# Mutating a minibinder against a bacterial nucleotidyl transferase domain protein

The target is a bacterial polymerase nucleotidyl transferase domain-containing protein.

Target sequence: MIELKALLKQRFSEEIEKVILYGSRVIGDADEYSDYDILIVLKHDYDWQYKYLIQDVCWEIDYKYDVLTDVKIISLKELHSLRGKQPYIQNALENGVLI

Starting binder sequence: DEEEREDAREDIELRVFQFRRRAMELIAEARRLRSRRARRIIRIVRMLLEEADRIRERARTSPSLRELQRFLRILRIFKRILLILERIAARLAQ

Predicted starting complex, target first:
């Protein structure tokens, strides 16, 4: 996962506020085939194309390191909106591991 | 919640779009290999593309959150399969 954060920062520079691992990999009920649930918090608003570019980088990491990530993206502004109140977002913020 | 359903539908659209582009790239790569194994990869990927397109269409009818979440799980399986096929194709190319 360190390589994921590094590549994201290399490609998207200062737009990455933080990268959070959450879900079964953090709670301890994951098996070897479980996804890595990843929440990427962006500093600014984004469009569909930017979201796609981030997802594309994550696919390259999945391929290179033989892992399966499930990536969700949210901006700081959205964290303070109804989207940020969703259970999976709150779980990631409260119980996730910063990577 | 209404936000969760909207989020899931947008997520499905993006994941299907990403899957289709990666699948088409793999088909192009596999065609260059001109082997029986590569032809099997192409057939599998085409079947997955058809199923991914059906999922996108079903998601657009605004089904329940439970159905949308099921679609997302299926698309994750499709991604796993495509990653495996990408590796097989890479080994055939060596």
């Amino acid at each position: 996962m360190i390589e994921l954060k590094a590549l994201l920062k290399q490609r998207f520079s200062e737009e990455i506020e933080k990268v959070i691992l959450y879900g079964s990999r953090v709670i301890g009920d994951a098996d070897e085939y479980s996804d890595y649930d990843i929440l990427i918090v962006l500093k600014h608003d984004y469009d569909w194309q930017y979201k796609y570019l981030i997802q594309d980088v994550c696919w390259e990491i999945d391929y290179k390191y033989d892992v399966l990530t499930d990536v969700k993206i949210i901006s700081l502004k959205e964290l303070h909106s109804l989207r940020g109140k969703q259970p999976y977002i709150q779980n990631a913020l409260e119980n996730g591991v910063l990577i | 919640d209404e936000e969760e359903r909207e989020d899931a539908r947008e997520d499905i659209e993006l994941r299907v779009f990403q899957f289709r582009r990666r699948a088409m790239e793999l088909i192009a790569e596999a065609r260059r290999l001109r082997s029986r194994r590569a032809r099997r990869i192409i057939r599998i990927v085409r079947m997955l593309l058809e199923e991914a397109d059906r999922i996108r269409e079903r998601a657009r009818t605004s089904p329940s959150l439970r159905e949308l979440q099921r679609f997302l799980r299926i698309l994750r399986i499709f991604k796993r399969i495509l990653l495996i096929l990408e590796r097989i194709a890479a080994r055939l190319a060596q």

Nobody has measured binding here; every structure and outcome below is a computed prediction.

## Design 1: K79→N, A90→F

Both mutations fall in the binder's helix 3. K79 lies against the target's W59, D62 and L68, forming a salt bridge to D62 and a hydrogen bond to the T69 backbone, while A90 only grazes target Y63.

For this variant, the interface is predicted to bind far worse than the starting one, and the binder cannot be placed reliably. Asparagine has neither lysine's reach nor its charge, a plausible cause, though the added phenylalanine may contribute. The starting design remains the running best.

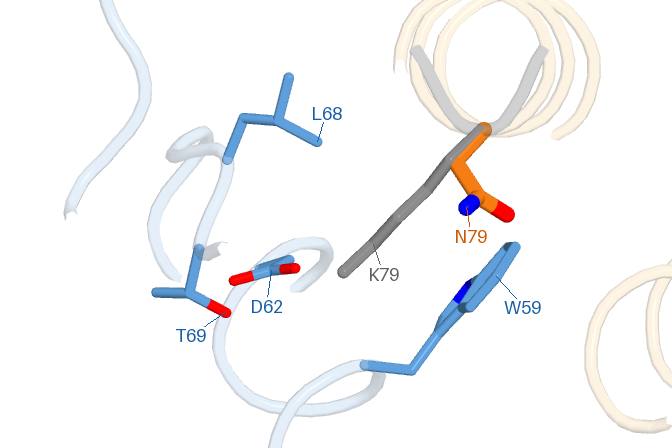
K79→N laid onto the earlier pose, with the old side chain gray, the new one orange, and target W59, D62, L68 and T69 blue. Here and below, any dashes link polar atoms that lie close in one sampled model; the text goes by what most predictions agree on, which may be fewer bonds.

## Design 2: F17→I, R22→V, L83→W

In helix 1, F17 rests on target W48 and Y52, and R22 pairs with target D56 and E60 while leaning on W59. In helix 3, L83 sits against target W59, D62 and Y63.

Given these mutations, the binder is predicted to bind worse, so they are dropped. I17 keeps only W48, V22 meets W59 and Y63 but forms no salt bridges, and W83 shifts to target Y63, D66 and V67. Hydrogen bonds change elsewhere too, suggesting a disturbed fit that cannot be pinned on one mutation.

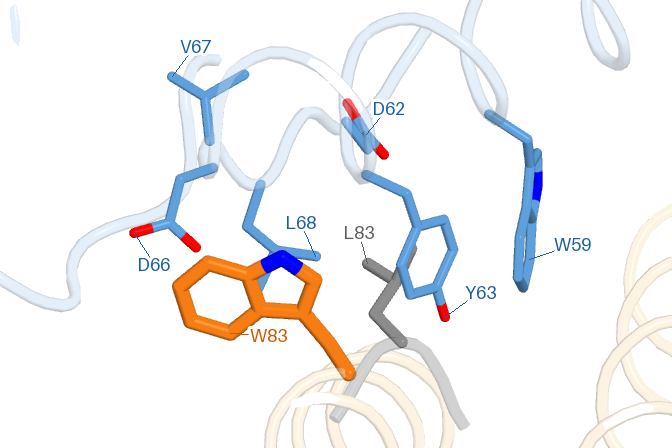
L83→W among target W59, D62, Y63, D66 and V67.

## Design 3: L14→A, F17→V

These residues are a turn apart on helix 1. L14 nestles among the target's W48, K51, Y52 and Q55, and F17 shares W48 and Y52.

With both shortened, the modelled complex seems more loosely bound, and the running best stands. A14 retains only K51 and V17 only Y52. The smaller side chains probably bury too little of this aromatic patch, especially W48.

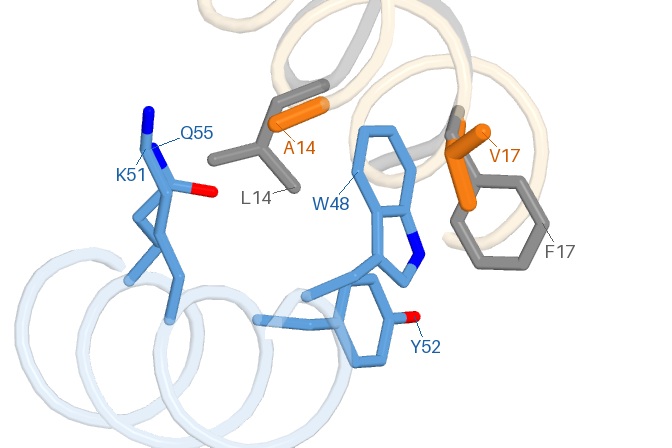
L14→A and F17→V facing target W48, K51, Y52 and Q55.

## Design 4: D11→E, R15→T, L83→A

D11 and R15 tie helix 1 to a target strand: D11 pairs with K72, while R15 pairs with D70 and hydrogen-bonds to the V71 backbone. L83 covers target W59, D62 and Y63.

The predicted interface is far weaker for this variant, which is discarded. No dependable binding position emerges. Threonine is probably too short to reach the strand and alanine too small to replace leucine, but the effects cannot be separated.

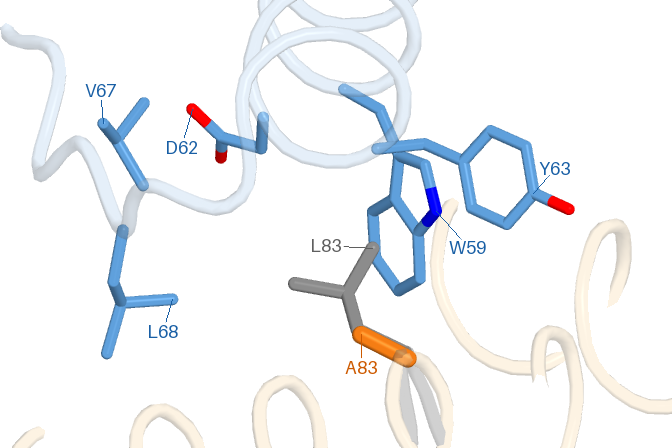
L83→A laid onto the earlier pose, near target W59, D62 and Y63.

## Design 5: L14→A, F17→L, E86→G

L14 and F17 cover the target's W48 and Y52 patch. E86, on helix 3, hydrogen-bonds to target W59 and rests on Y63.

A binder carrying these mutations is expected to bind worse, and none is kept. A14 merely brushes the patch, L17 holds only W48, and G86 hardly reaches Y63; binder L83 also loses target D62. Thinner packing may again be responsible, and glycine may loosen the helix.

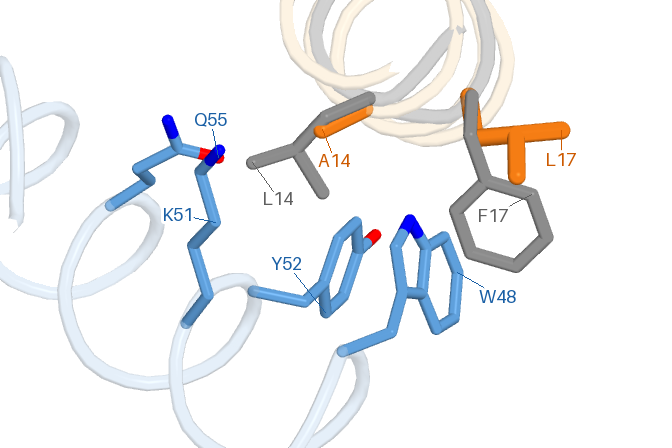
L14→A and F17→L beside target W48, K51, Y52 and Q55.

## Design 6: R22→K, R87→K

R22 forms salt bridges to target D56 and E60, bonds to the D56 backbone and lies on W59. R87, on helix 3, pairs with target D66 and hydrogen-bonds to the backbones of D62 and Y63.

With the two lysines, the computed complex seems more tightly bound, and it becomes the running best. K22 keeps the D56 salt bridge and W59 packing, while K87 keeps Y63 and D66. Some polar contacts actually disappear, so the contacts do not explain the gain.

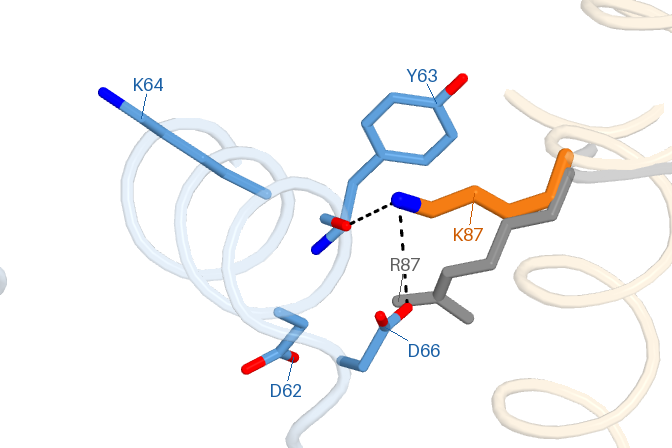
R87→K near target D62, Y63, K64 and D66.

## Design 7: E4→D, R80→M

E4, early in helix 1, touches target Q86. R80, on helix 3, reaches a target loop, bonding to the Y33 backbone and pairing with D35, and also rests on L68.

For this variant, the interface is predicted to bind about as well as before, and the running best is unchanged. D4 still meets Q86, whereas M80 only skims L68. The arginine's polar links apparently add little, perhaps because water competes for them.

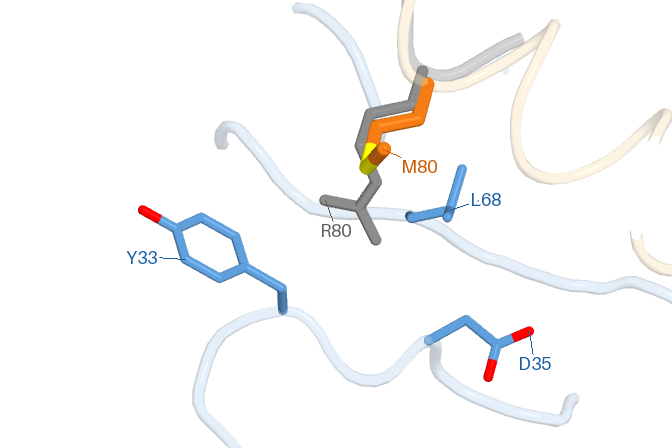
R80→M with target Y33, D35 and L68.

## Design 8: K79→W, L83→Y

K79 and L83 occupy successive turns of helix 3. Both contact target W59 and D62, with the lysine supplying the salt bridge to D62.

If the binder receives both aromatics, it is expected to bind far worse, so neither is retained. Its placement is too uncertain to read contacts from. The rings may crowd this surface, and tryptophan cannot balance the charge of D62.

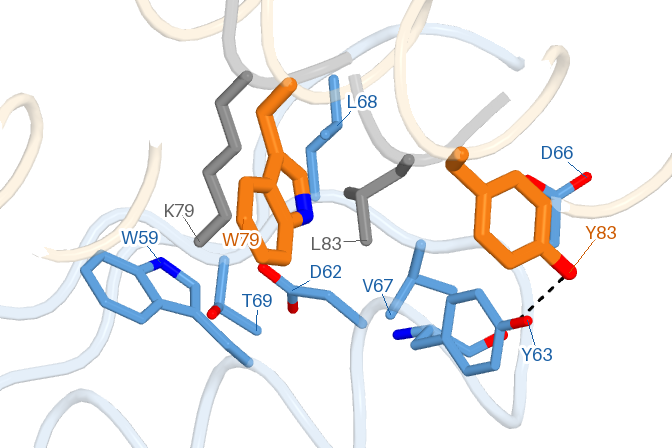
K79→W and L83→Y with target W59, D62, Y63, L68 and T69.

## Design 9: D7→F, K79→I

On helix 1, D7 pairs with the target's R83 and hydrogen-bonds to its Q86 and Y88. K79 links to target D62 and T69 while lying along W59 and L68.

With these hydrophobic replacements, the modelled complex seems far more loosely bound and is set aside. F7 lies against target L82, R83 and Q86, and I79 keeps only W59. Binder E10 picks up a salt bridge to target R83, apparently too little to offset the polar bonds lost at both sites.

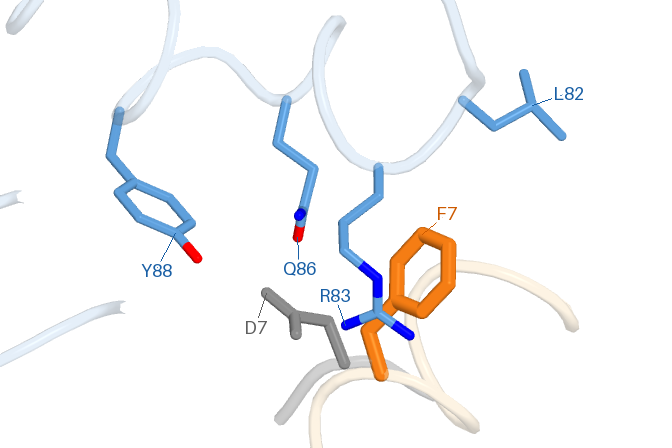
D7→F beside target L82, R83, Q86 and Y88.

## Design 10: E3→M, E10→D, Q18→H

All three sit in helix 1. E3 just brushes target L82, R83 and Q86, and E10 has no lasting partner. Q18 lies against target Y52, Q55 and W59, bonding to the Q55 backbone.

This variant's interface is predicted to bind better, and all three mutations join the running best. M3 settles onto the residues that E3 brushed, and D10 grazes target W48. H18 keeps glutamine's packing partners and now hydrogen-bonds to both the side chain and backbone of target D56. M3 and H18 are plausible contributors, though neither is tested alone.

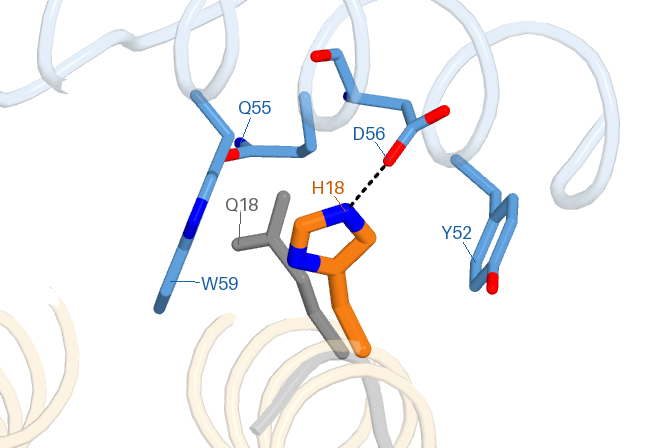
Q18→H among target Y52, Q55, D56 and W59.

## Design 11: D7→W, L14→W

D7 now packs and pairs with target R83 and hydrogen-bonds to Q86. L14 still sits among target W48, K51, Y52 and Q55.

Given two tryptophans, the binder is predicted to bind worse, and the running best holds. W7 contacts target L82, R83 and Q86 without aspartate's polar bonds, while W14 loses Y52. Binder M3 and E4 also lose packing, so the added bulk may displace the start of helix 1.

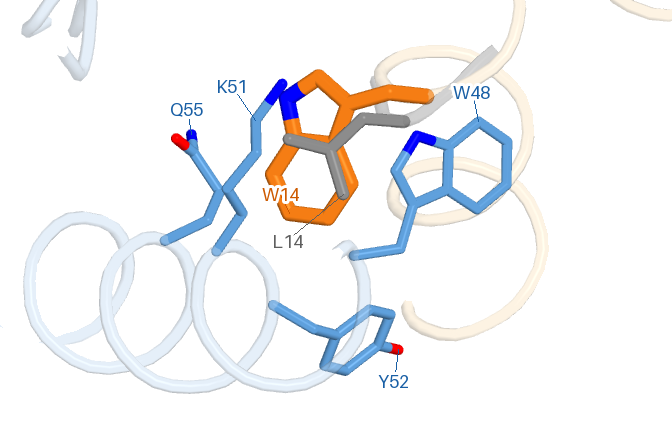
L14→W facing target W48, K51, Y52 and Q55.

## Design 12: E4→Y, R80→I, L83→R

E4 touches target Q86, R80 engages target Y33, D35 and L68, and L83 covers target W59, D62 and Y63.

With these mutations, the predicted complex seems much more loosely bound, and none carries forward. Y4 keeps Q86 and I80 keeps only L68. The binder's new R83 pairs with target D66 and bonds to the D62 and V67 backbones, but leaves W59. Since design 7 tolerates other changes at positions 4 and 80, suspicion falls on the lost leucine packing.

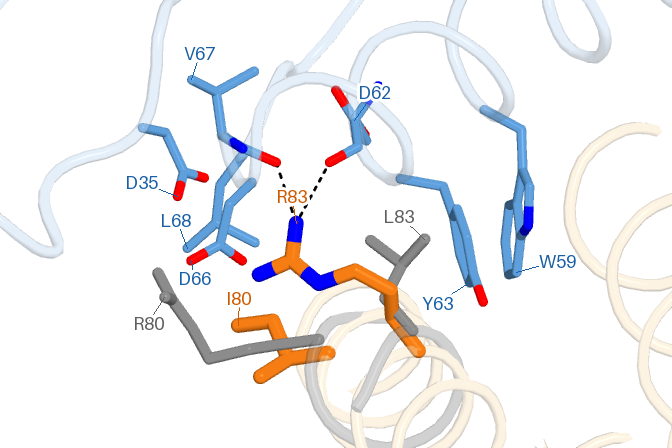
L83→R and R80→I near target D35, W59, D62, Y63, D66 and L68.

## Design 13: E13→Q, L14→I, R15→K

In helix 1, E13 skims target W48, and L14 contacts W48, K51, Y52 and Q55. R15 bonds to target D70 and the V71 backbone, close to the similarly charged K72.

For this variant, computed binding is essentially unchanged, so the running best stays. Q13 rests on W48, I14 keeps all but Q55, and K15 reproduces arginine's bonds. Despite some shifts elsewhere, preserving hydrophobic size at 14 and positive charge at 15 seems sufficient.

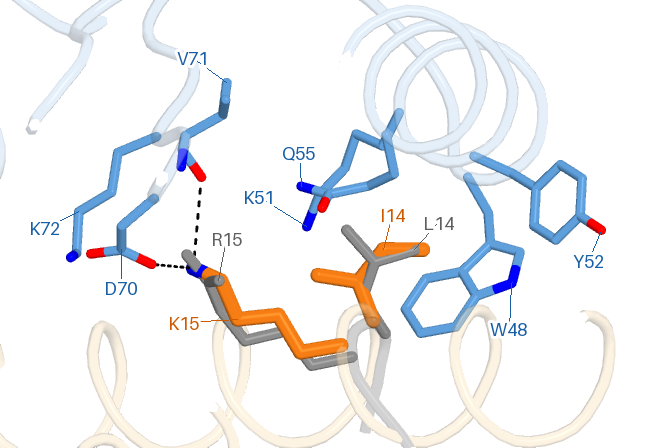
L14→I and R15→K with target W48, K51, Y52, D70, V71 and K72.

## Design 14: R76→Y, K79→M

Both helix 3 residues meet acidic groups on the target: R76 pairs with D35 and D70, and K79 with D62.

If given these mutations, the binder is expected to bind far worse, and they are left behind. No trustworthy docked arrangement results. Methionine roughly matches lysine's shape but lacks its charged tip. Every replacement of K79 so far accompanies a large loss, which points to that tip, although each comes with a second mutation.

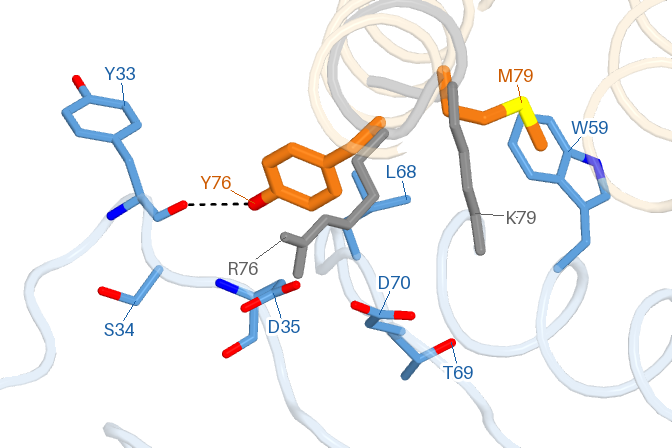
R76→Y and K79→M with target D35, W59, L68, T69 and D70.

## Design 15: D10→E, K87→A

D10 makes only glancing contact with target W48. K87 lies along target Y63, bonds to its backbone and pairs with D66.

With this pair, the modelled complex seems more loosely bound than the running best, which is kept. E10 just reaches target K51, A87 scarcely meets Y63, and binder R80 loses its salt bridge to target D35. Removing the lysine's grip is the likelier cause.

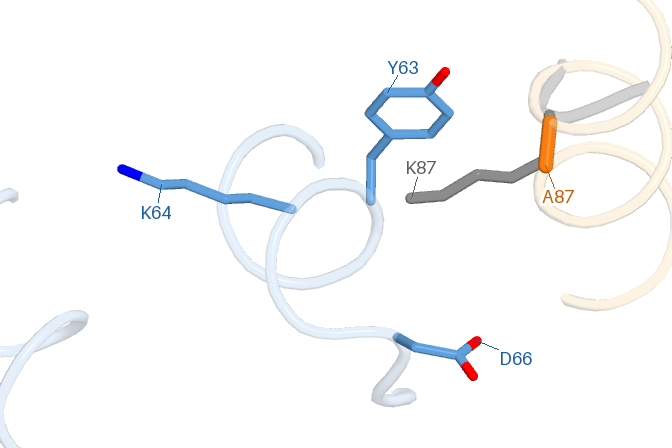
K87→A beside target Y63, K64 and D66.

## Design 16: M3→Q, E86→A, K87→E

M3 covers target L82, R83 and Q86. E86 contacts target W59 and Y63, hydrogen-bonding to the former, and K87 holds target Y63 and D66.

The interface of this variant is predicted to bind far worse, so it is dropped. Q3 loses Q86, A86 loses W59, and E87 puts a negative charge beside D66. Turning attraction into repulsion probably hurts, compounded by the other losses.

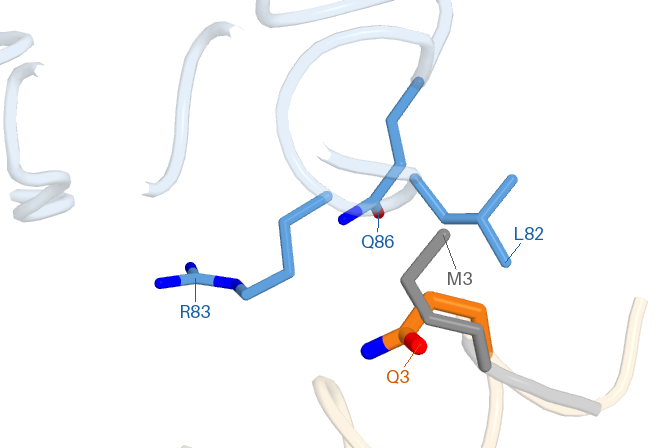
M3→Q against target L82, R83 and Q86.

## Design 17: D10→M, K22→P, L83→Y

D10 grazes target W48, K22 pairs with target D56 and leans on W59, and L83 contacts target W59, D62 and Y63.

A binder with these mutations is expected to bind far worse, leaving the running best in place. It has no reliable position on the target. Proline may distort helix 1 as well as removing a salt bridge, and tyrosine may fit poorly in leucine's place.

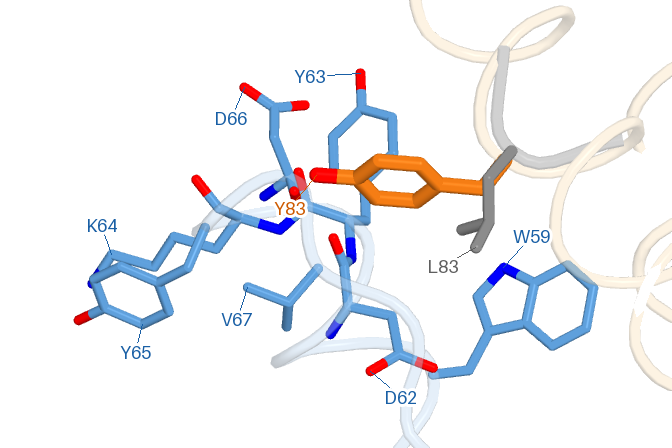
L83→Y laid onto the earlier pose, near target W59, D62, Y63 and D66.

## Design 18: D1→S, R76→L

D1, at the binder's N-terminus, makes no persistent contact with the target. R76 forms salt bridges to target D35 and D70.

With these mutations, the computed complex seems more tightly bound and becomes the running best. S1 remains unengaged, while L76 lies against target D35, L68 and D70. The salt bridges from position 76 vanish, as does that from binder R80 to D35. Packing against L68 may be worth more than ion pairs that compete with water, though an effect of S1 cannot be excluded.

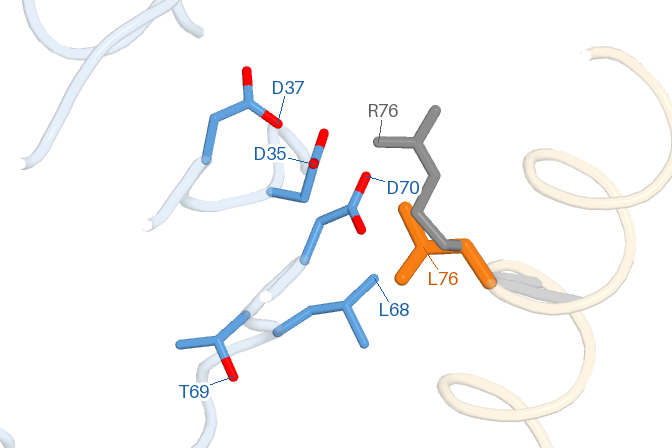
R76→L among target D35, L68, T69 and D70.

## The final design and what the target wants

Design 18 is the overall best, carrying D1→S, E3→M, E10→D, Q18→H, R22→K, R76→L and R87→K. It is predicted to bind far better than the starting design, with a confidently modelled interface.

Final binder sequence: SEMEREDARDDIELRVFHFRRKAMELIAEARRLRSRRARRIIRIVRMLLEEADRIRERARTSPSLRELQRFLRILLIFKRILLILEKIAARLAQ

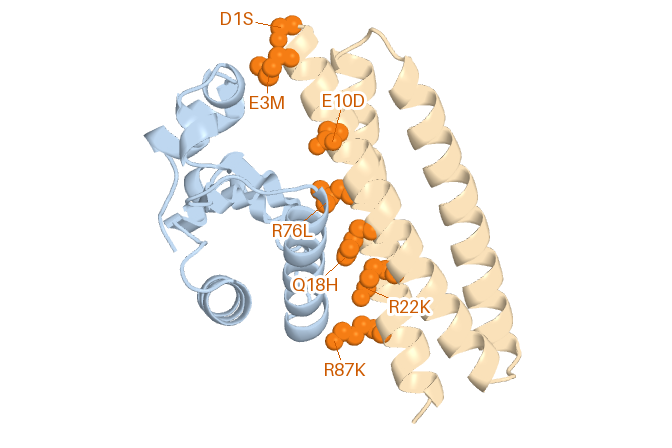
The final complex, with the target pale blue, the binder pale orange, and side chains that differ from the start as orange spheres.

The predictions favor two helices that cover the target's aromatic residues and place positive charges beside its D56, D62 and D66. Because mutations always come in groups, preferences at single positions are inferences.

On helix 1, they favor leucine or isoleucine at 14 and phenylalanine at 17 over target W48 and Y52, with histidine at 18 and lysine at 22 beside target D56 and W59. Methionine at 3 and aspartate at 7 suit the region around target R83. Aspartates at 10 and 11 pair with target K51 and K72, and arginine or lysine at 15 serves target D70.

On helix 3, the clearest preferences are lysine at 79 for target D62 and leucine at 83 for target W59 and Y63. Glutamate at 86 bonds to W59, and lysine at 87 pairs with D66. Salt bridges to target D35 look dispensable: leucine suits binder position 76, and methionine is tolerated at 80.

The predictions disfavor removing the charge at 79, replacing leucine at 83, shrinking 14 and 17 together, and placing aromatic rings at 7 or tryptophan at 14. They also argue against alanine or an acid at 87, and against glycine or proline within the contacting helices.